Engineer: The target is ribosomal-protein-alanine N-acetyltransferase from Klebsiella pneumoniae.

Target sequence: MLTIRQACPEDAPQLSAMGYASYHHHFAHLWRAADELALFLKQEYAEDALRRSLADATQHWLIAEAPSPVGFAKYSYQQRMADDGKIGTLLHKLYLMPGKTGHRYGEHIFSRRRDASKNGR

Starting minibinder sequence: MEEEFKVMVPPDDGPVEITVVRPEPGIVELYVGDNKIDEIDVSPNITPVELAIEVMRALIEIFVFN

In silico complex, binder last:
Amino acid sequence: MLTIRQACPEDAPQLSAMGYASYHHHFAHLWRAADELALFLKQEYAEDALRRSLADATQHWLIAEAPSPVGFAKYSYQQRMADDGKIGTLLHKLYLMPGKTGHRYGEHIFSRRRDASKNGR
Amino acid sequence: MEEEFKVMVPPDDGPVEITVVRPEPGIVELYVGDNKIDEIDVSPNITPVELAIEVMRALIEIFVFN
């Protein structure tokens, strides 16, 4: 059973472990400098950084469990987007735990290329 | 009024950018590029946190349990 809940400050240790593991698995290979990666991870996923983020009323984290953790997300409400003038809810990060990703989606989604003249939708 | 935002999901073959669109208060559409991949019925009065949860649920079901 998949459940999704809001994280609280007591979840900072778990969220830290999830963030380090997930980012290392999916993106660590893109970094050329190990010390820059370590600084980025500390700034984003160290326990104390997460406690501050979780205590911030404008930042929210979600944890997905089925029944063990399968992913996490961060969202915040923002008034301005990179495209100016838009106001909305922004889901900053949605990360899955290592080994949880399927890829049949990619094949299914890209099977319809015949509509080049209608790609404007 | 449409609401639009983007989510990056890291599947095995690289991150996939998801666009979330609300064409009506009770409907949420999920897109990859121009391709709609899901449509979700939601309460017209859904709160921002509830919306984020429902979007996350749909994406996990697509990317984890598909």
């Amino acid at each position: 059973m998949l459940t999704i809940r809001q994280a609280c400050p007591e979840d900072a240790p778990q969220l830290s472990a999830m963030g380090y593991a997930s980012y290392h698995h999916h993106f660590a290979h893109l970094w050329r400098a190990a010390d820059e990666l370590a600084l980025f991870l500390k700034q984003e996923y160290a326990e104390d950084a997460l406690r501050r983020s979780l205590a911030d009323a404008t930042q929210h984290w979600l944890i997905a469990e089925a029944p063990s953790p399968v992913g996490f997300a961060k969202y915040s409400y923002q008034q301005r987007m990179a495209d100016d003038g838009k106001i909305g809810t922004l889901l900053h990060k949605l990360y899955l735990m290592p080994g949880k990703t399927g890829h049949r989606y990619g094949e299914h989604i890209f099977s319809r290329r015949r509509d080049a003249s209608k790609n404007g939708r | 009024m449409e609401e639009e935002f983007k989510v990056m999901v890291p599947p095995d073959d690289g991150p996939v950018e998801i666009t979330v669109v609300r064409p009506e208060p009770g409907i949420v559409e999920l897109y990859v590029g121009d391709n709609k991949i899901d449509e979700i019925d939601v309460s017209p009065n859904i709160t921002p946190v509830e919306l984020a949860i429902e979007v996350m649920r749909a994406l996990i079901e697509i990317f984890v349990f598909n």

Analyst: All structures and binding effects here are computed predictions, not measurements.

Engineer: The first trial is Ala52Leu, in the binder's helix. What happens?

Analyst: Computed binding stays about level, so alanine remains. Ala52 rests against the target's Tyr75, and the longer leucine also reaches Leu91. The pose shifts, however, and binder Val9 and Val49 lose target Leu94 and Gln6, respectively. The gains and losses may cancel.

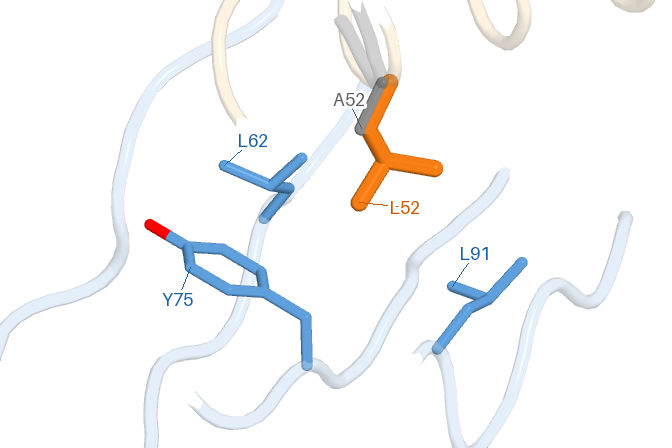
Ala52Leu near Leu62, Tyr75 and Leu91, with the old binder laid onto the new pose, the old side chain gray, the new one orange and target residues blue. Throughout, dashed lines are the polar contacts of just the one model drawn; the description keeps to bonds found in a majority of the models.

Engineer: What about Ile37Leu, in the fourth strand?

Analyst: There is no real change in computed binding, and isoleucine stays. Both side chains lie against the target's Tyr105 and Ile109, a patch that seems to accept either of these similarly sized hydrophobic residues.

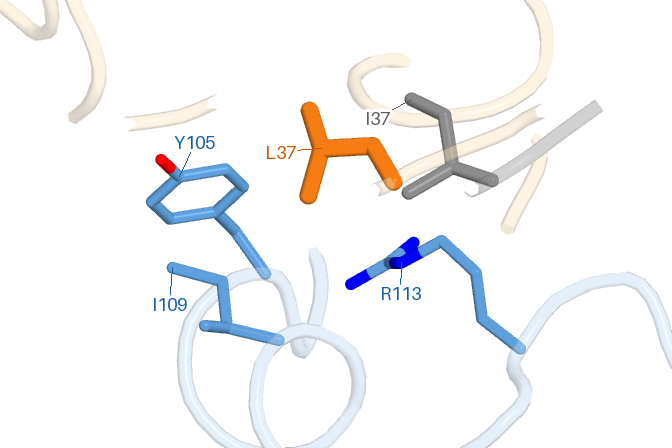
Ile37Leu beside target Tyr105, Ile109 and Arg113.

Engineer: And Met8Glu, in the first strand?

Analyst: Computed binding holds steady, so the change is dropped. Methionine only grazes the target's Leu94, while glutamate lies against Tyr95 and hydrogen-bonds to it. The pose moves, and binder Asp38 and Glu61 form salt bridges with target Arg114. These polar contacts may only repay the cost of shedding water.

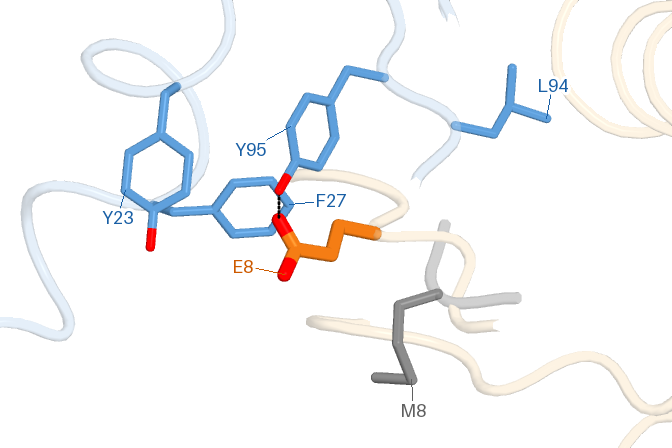
Met8Glu with target Tyr23, Phe27, Leu94 and Tyr95, the old binder overlaid on the new pose.

Engineer: How does Met56Arg fare in the helix?

Analyst: Computed binding goes down sharply, and methionine is retained. Met56 sits among the target's Ile4, Leu62, Phe72, Ala73 and Leu94. The variant has no reliable predicted pose, but the likely problem is burying a positive charge in that hydrophobic pocket.

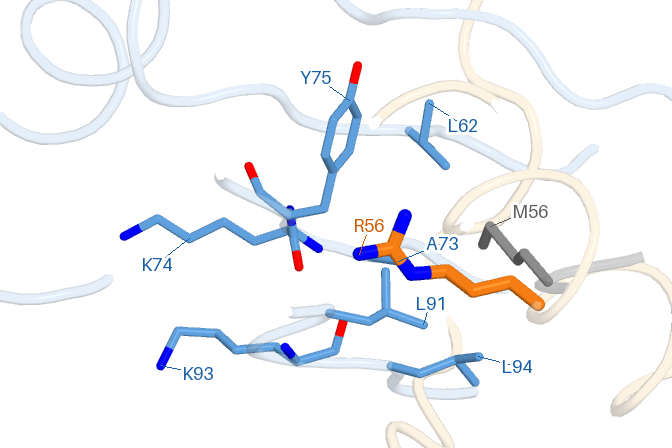
Met56Arg laid onto the earlier design's pose, near target Leu62, Ala73, Tyr75 and Leu94.

Engineer: What does Glu4Trp do in the first strand?

Analyst: It leaves computed binding about where it was, so the starting design stands. Glutamate has no consistent partner, and tryptophan merely brushes the target's Gly88 and Thr89, apparently finding no pocket for its ring. Binder Val16 and Val32 also lose target Tyr105.

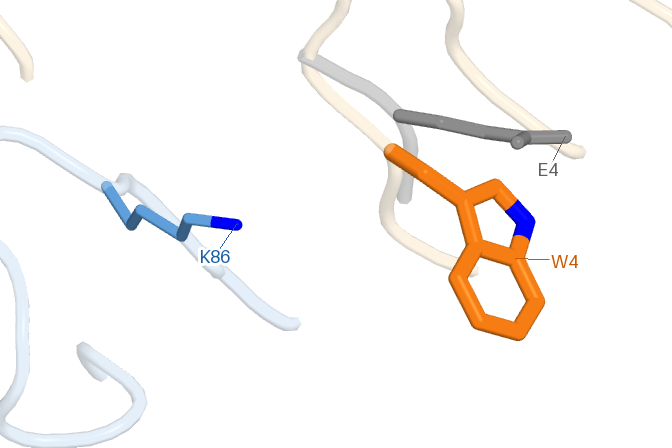
Glu4Trp with target Lys86.

Engineer: And Pro11Thr, in the loop after that strand?

Analyst: Computed binding goes up, making this the best design so far. Proline hardly reaches the target's Thr101, whereas threonine settles against it, and binder Ile62 picks up target His108. Removing proline's ring may let the loop fit this polar surface more closely.

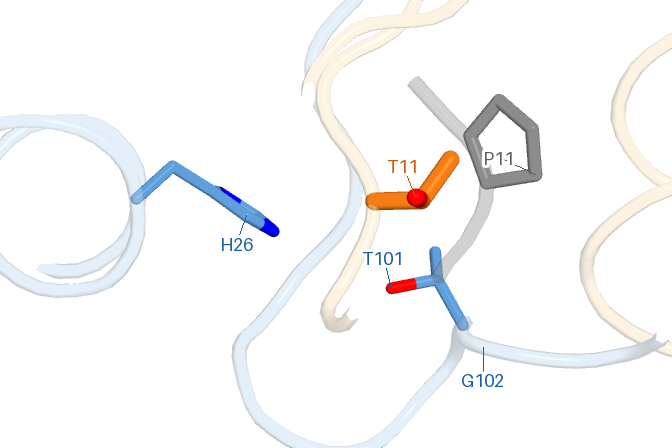
Pro11Thr near target His26, Thr101 and Gly102.

Engineer: With Thr11 carried forward, what comes of Glu3Ile in the first strand?

Analyst: Computed binding is essentially unchanged, and glutamate stays. Either residue leans on the target's Ile87, so a more hydrophobic partner brings no evident benefit. Elsewhere, binder Ala52 gains target Leu91, while binder Ile62 loses target His108.

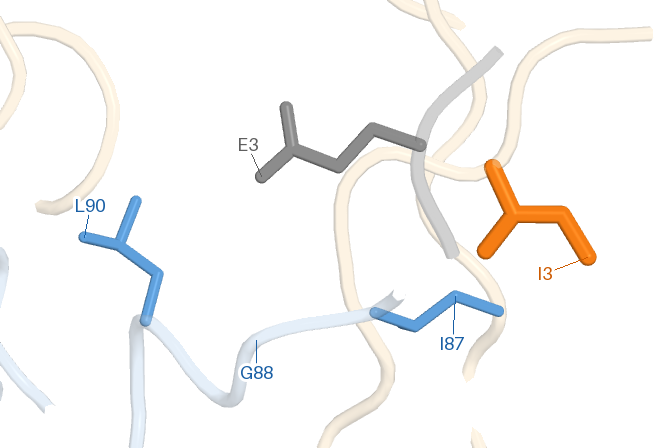
Glu3Ile beside target Ile87, Gly88 and Leu90.

Engineer: What about Glu3Ala + Leu59Glu, in the first strand and the helix?

Analyst: Computed binding goes down a long way, and both are discarded. Beforehand, binder Glu3 touches target Ile87 and binder Leu59 touches target Leu94; afterward, the binder cannot be placed with confidence. A charge in place of a leucine-to-leucine contact is the likelier cause, since position 3 tolerates isoleucine, but this trial doesn't separate the changes.

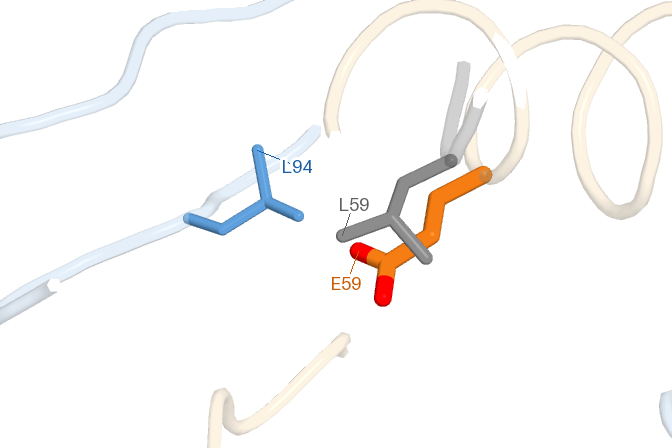
Leu59Glu with target Leu94.

Engineer: How about Glu2Leu + Val49Thr, in the first strand and early in the helix?

Analyst: With this pair computed binding goes up, and both join the best design so far. Binder Glu2 has no stable contact, but its replacement forms a backbone-to-backbone hydrogen bond with target Lys86. Threonine keeps valine's contacts with target Gln6 and Tyr75 and adds a hydrogen bond to Tyr75, consistent with its similar shape and extra hydroxyl. Binder Glu39 also gains a salt bridge to target Arg113. Either change, or both, could be responsible.

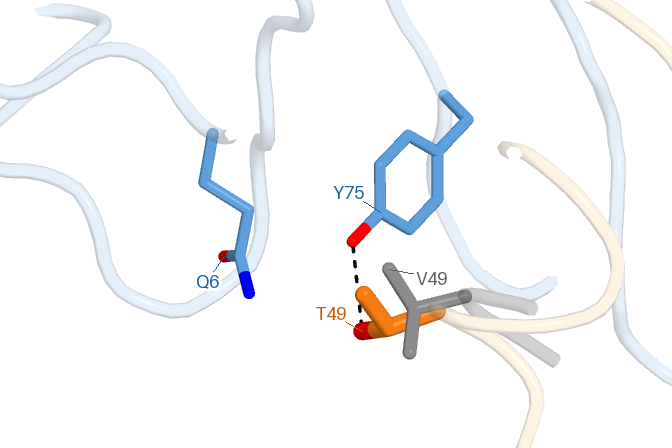
Val49Thr beside target Gln6 and Tyr75.

Engineer: What does Met1Ile do at the binder's N-terminus?

Analyst: Computed binding barely moves, so it isn't kept. Methionine skims the target's Asp84 and Lys86, and isoleucine has no lasting contact, suggesting that those light touches contribute little.

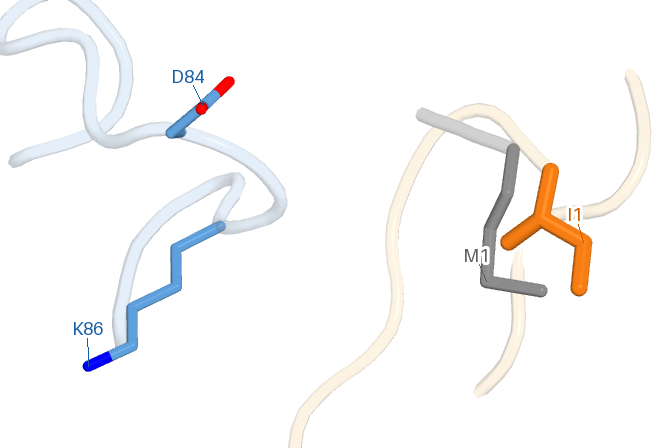
Met1Ile with target Asp84 and Lys86.

Engineer: And Asp38Glu + Thr49Tyr, in the fourth strand and the helix?

Analyst: Computed binding goes down, and neither is adopted. Asp38 has a salt bridge with target Arg114, while the longer glutamate only brushes Arg112. Tyr49 still meets target Gln6 and Tyr75 and adds Leu62, but lacks threonine's hydrogen bond. Each change removes a polar interaction that depends on geometry, so either might explain the drop.

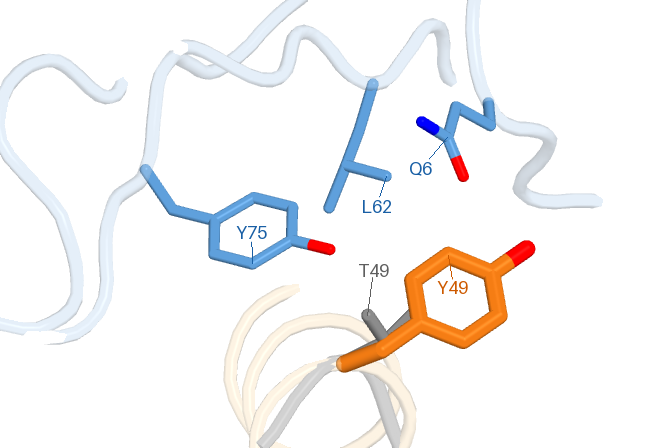
Thr49Tyr among target Gln6, Leu62 and Tyr75.

Engineer: What happens with Leu51Tyr + Met56Phe, both in the helix?

Analyst: Computed binding comes out about the same, and the pair is left behind. Tyr51 rests on the target's Thr89, which leucine scarcely reaches. Phe56 keeps methionine's pocket contacts and adds target Ala64. The pocket seems able to hold an aromatic ring, although opposing effects of the two changes could be hidden.

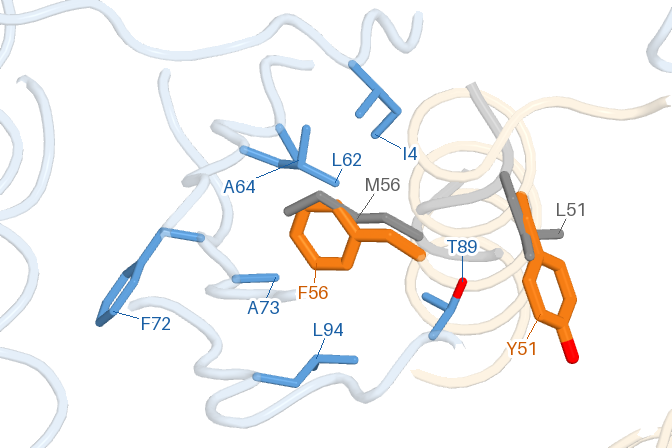
Leu51Tyr + Met56Phe with target Ile4, Leu62, Ala64, Phe72, Ala73, Thr89 and Leu94.

Engineer: Back at the N-terminus, what about Met1Pro?

Analyst: Computed binding goes up, so Pro1 enters the best design so far. Methionine's faint contacts with target Asp84 and Lys86 disappear, and proline makes no steady ones. Isoleucine does the same without a gain, so the contacts don't explain this result.

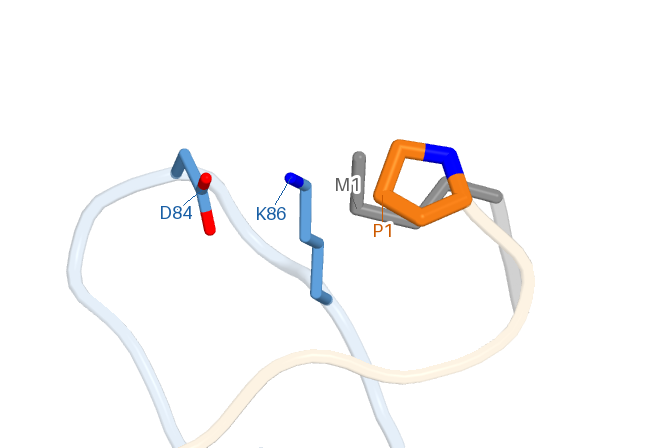
Met1Pro with target Asp84 and Lys86.

Engineer: How does Ile60Gly fare, late in the helix?

Analyst: Computed binding goes down steeply, and isoleucine stays. Ile60 nestles against the target's Leu2 and Val70, whereas glycine only grazes target Leu2 and Leu96. Binder Leu59 also loses target Leu94. Glycine probably leaves a hydrophobic gap and may loosen the helix.

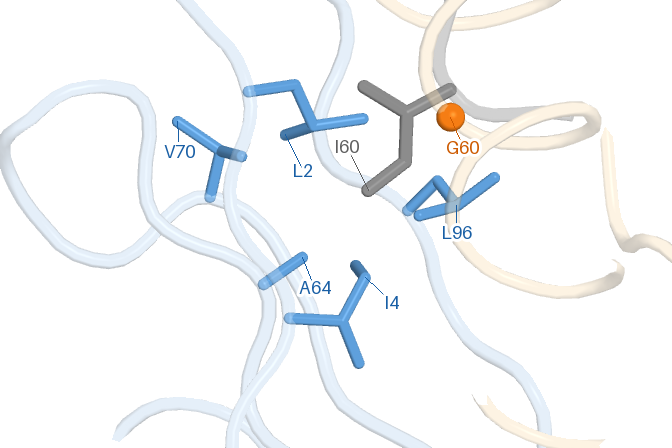
Ile60Gly near target Leu2, Ile4, Ala64, Val70 and Leu96.

Engineer: And Leu51Phe, earlier in the helix?

Analyst: Here computed binding goes up, giving a new best design so far. The ring turns a glancing contact with target Thr89 into a firm one. Binder Pro1 now meets target Met81, binder Leu2 forms a backbone hydrogen bond with that residue, and binder Glu3 reaches target Arg80, though binder Ile60 loses target Val70. The broader side chain may help. Tyrosine also reaches Thr89 without a gain, but it carries a hydroxyl and comes paired with Met56Phe.

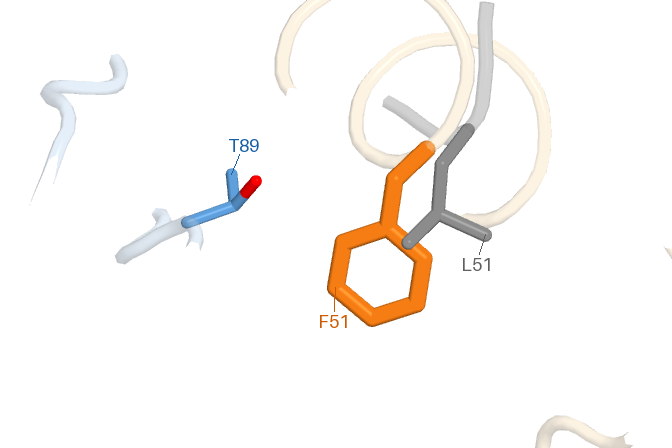
Leu51Phe beside target Thr89.

Engineer: What does Ala58Val do, also in the helix?

Analyst: Computed binding goes down, so alanine is kept. Neither residue touches the target consistently. The binder's first three residues lose their contacts with target Met81 and Arg80, while binder Ile60 regains target Val70. The effect looks indirect, perhaps because beta-branched valine suits a helix less well than alanine.

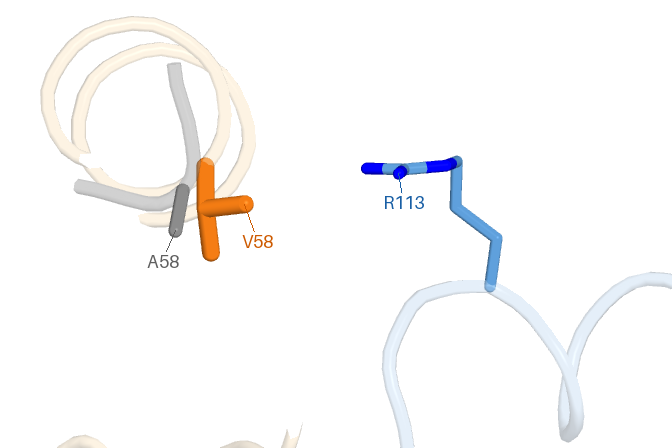
Ala58Val with target Arg113.

Engineer: What about Glu4Arg + Lys36Gln, in the first and fourth strands?

Analyst: Computed binding remains roughly level, and neither is carried forward. Glu4 just brushes target Met81, whereas arginine lies against target Asp83 in a salt bridge. Binder position 36 has no steady contact either way. The same N-terminal contacts vanish as with Ala58Val, but new ones may compensate, including a hydrogen bond from binder Thr49 to target Tyr77.

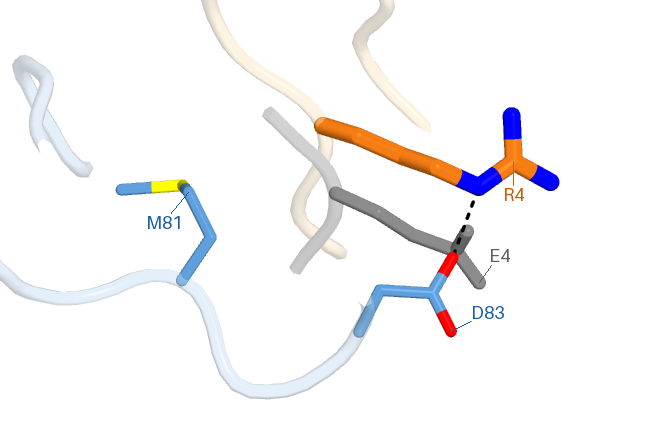
Glu4Arg near target Met81 and Asp83.

Engineer: Which design is best overall?

Analyst: The one carrying Met1Pro + Glu2Leu + Pro11Thr + Val49Thr + Leu51Phe. Its computed binding is far above that of the start, and its interface is predicted with confidence.

Final sequence: PLEEFKVMVPTDDGPVEITVVRPEPGIVELYVGDNKIDEIDVSPNITPTEFAIEVMRALIEIFVFN

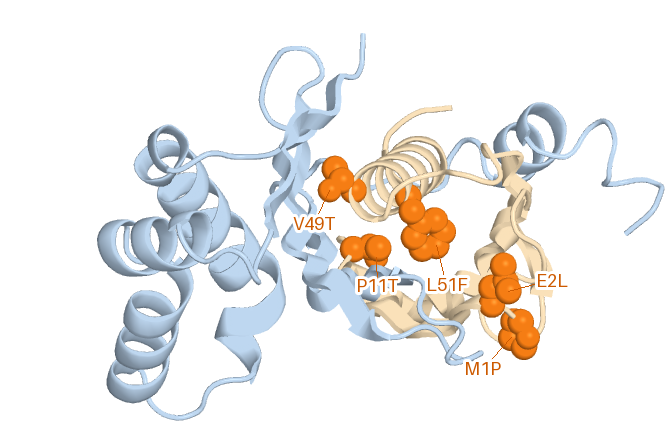
The final complex, with the target pale blue, the binder pale orange and side chains that differ from the start as orange spheres.

Engineer: So what does this target want from a binder?

Analyst: The predictions favor a hydrophobic core supplied by the helix and first strand. Binder position 56 needs a large nonpolar side chain, such as methionine, for the pocket around target Ile4, Leu62, Phe72 and Leu94. Around it, binder Ile53, Leu59 and Ile60 cover target Leu62, Leu94 and Leu2, respectively. Binder Phe5, Val7, Val9 and Pro10 run along the target strand from Thr89 to Tyr95, although no trial varies them.

At the edges, the predictions favor threonine at binder position 11 against target Thr101, phenylalanine at 51 against target Thr89, proline at 1 and alanine at 58. Binder Leu2 and Thr49 are favored as a pair, with hydrogen bonds to the target's Met81 backbone and Tyr75, respectively.

They argue against a charge at binder position 56, and probably at 59, against glycine at 60, and against enlarging 38 and 49 together. Extra bulk or a new salt bridge does not by itself ensure better predicted binding.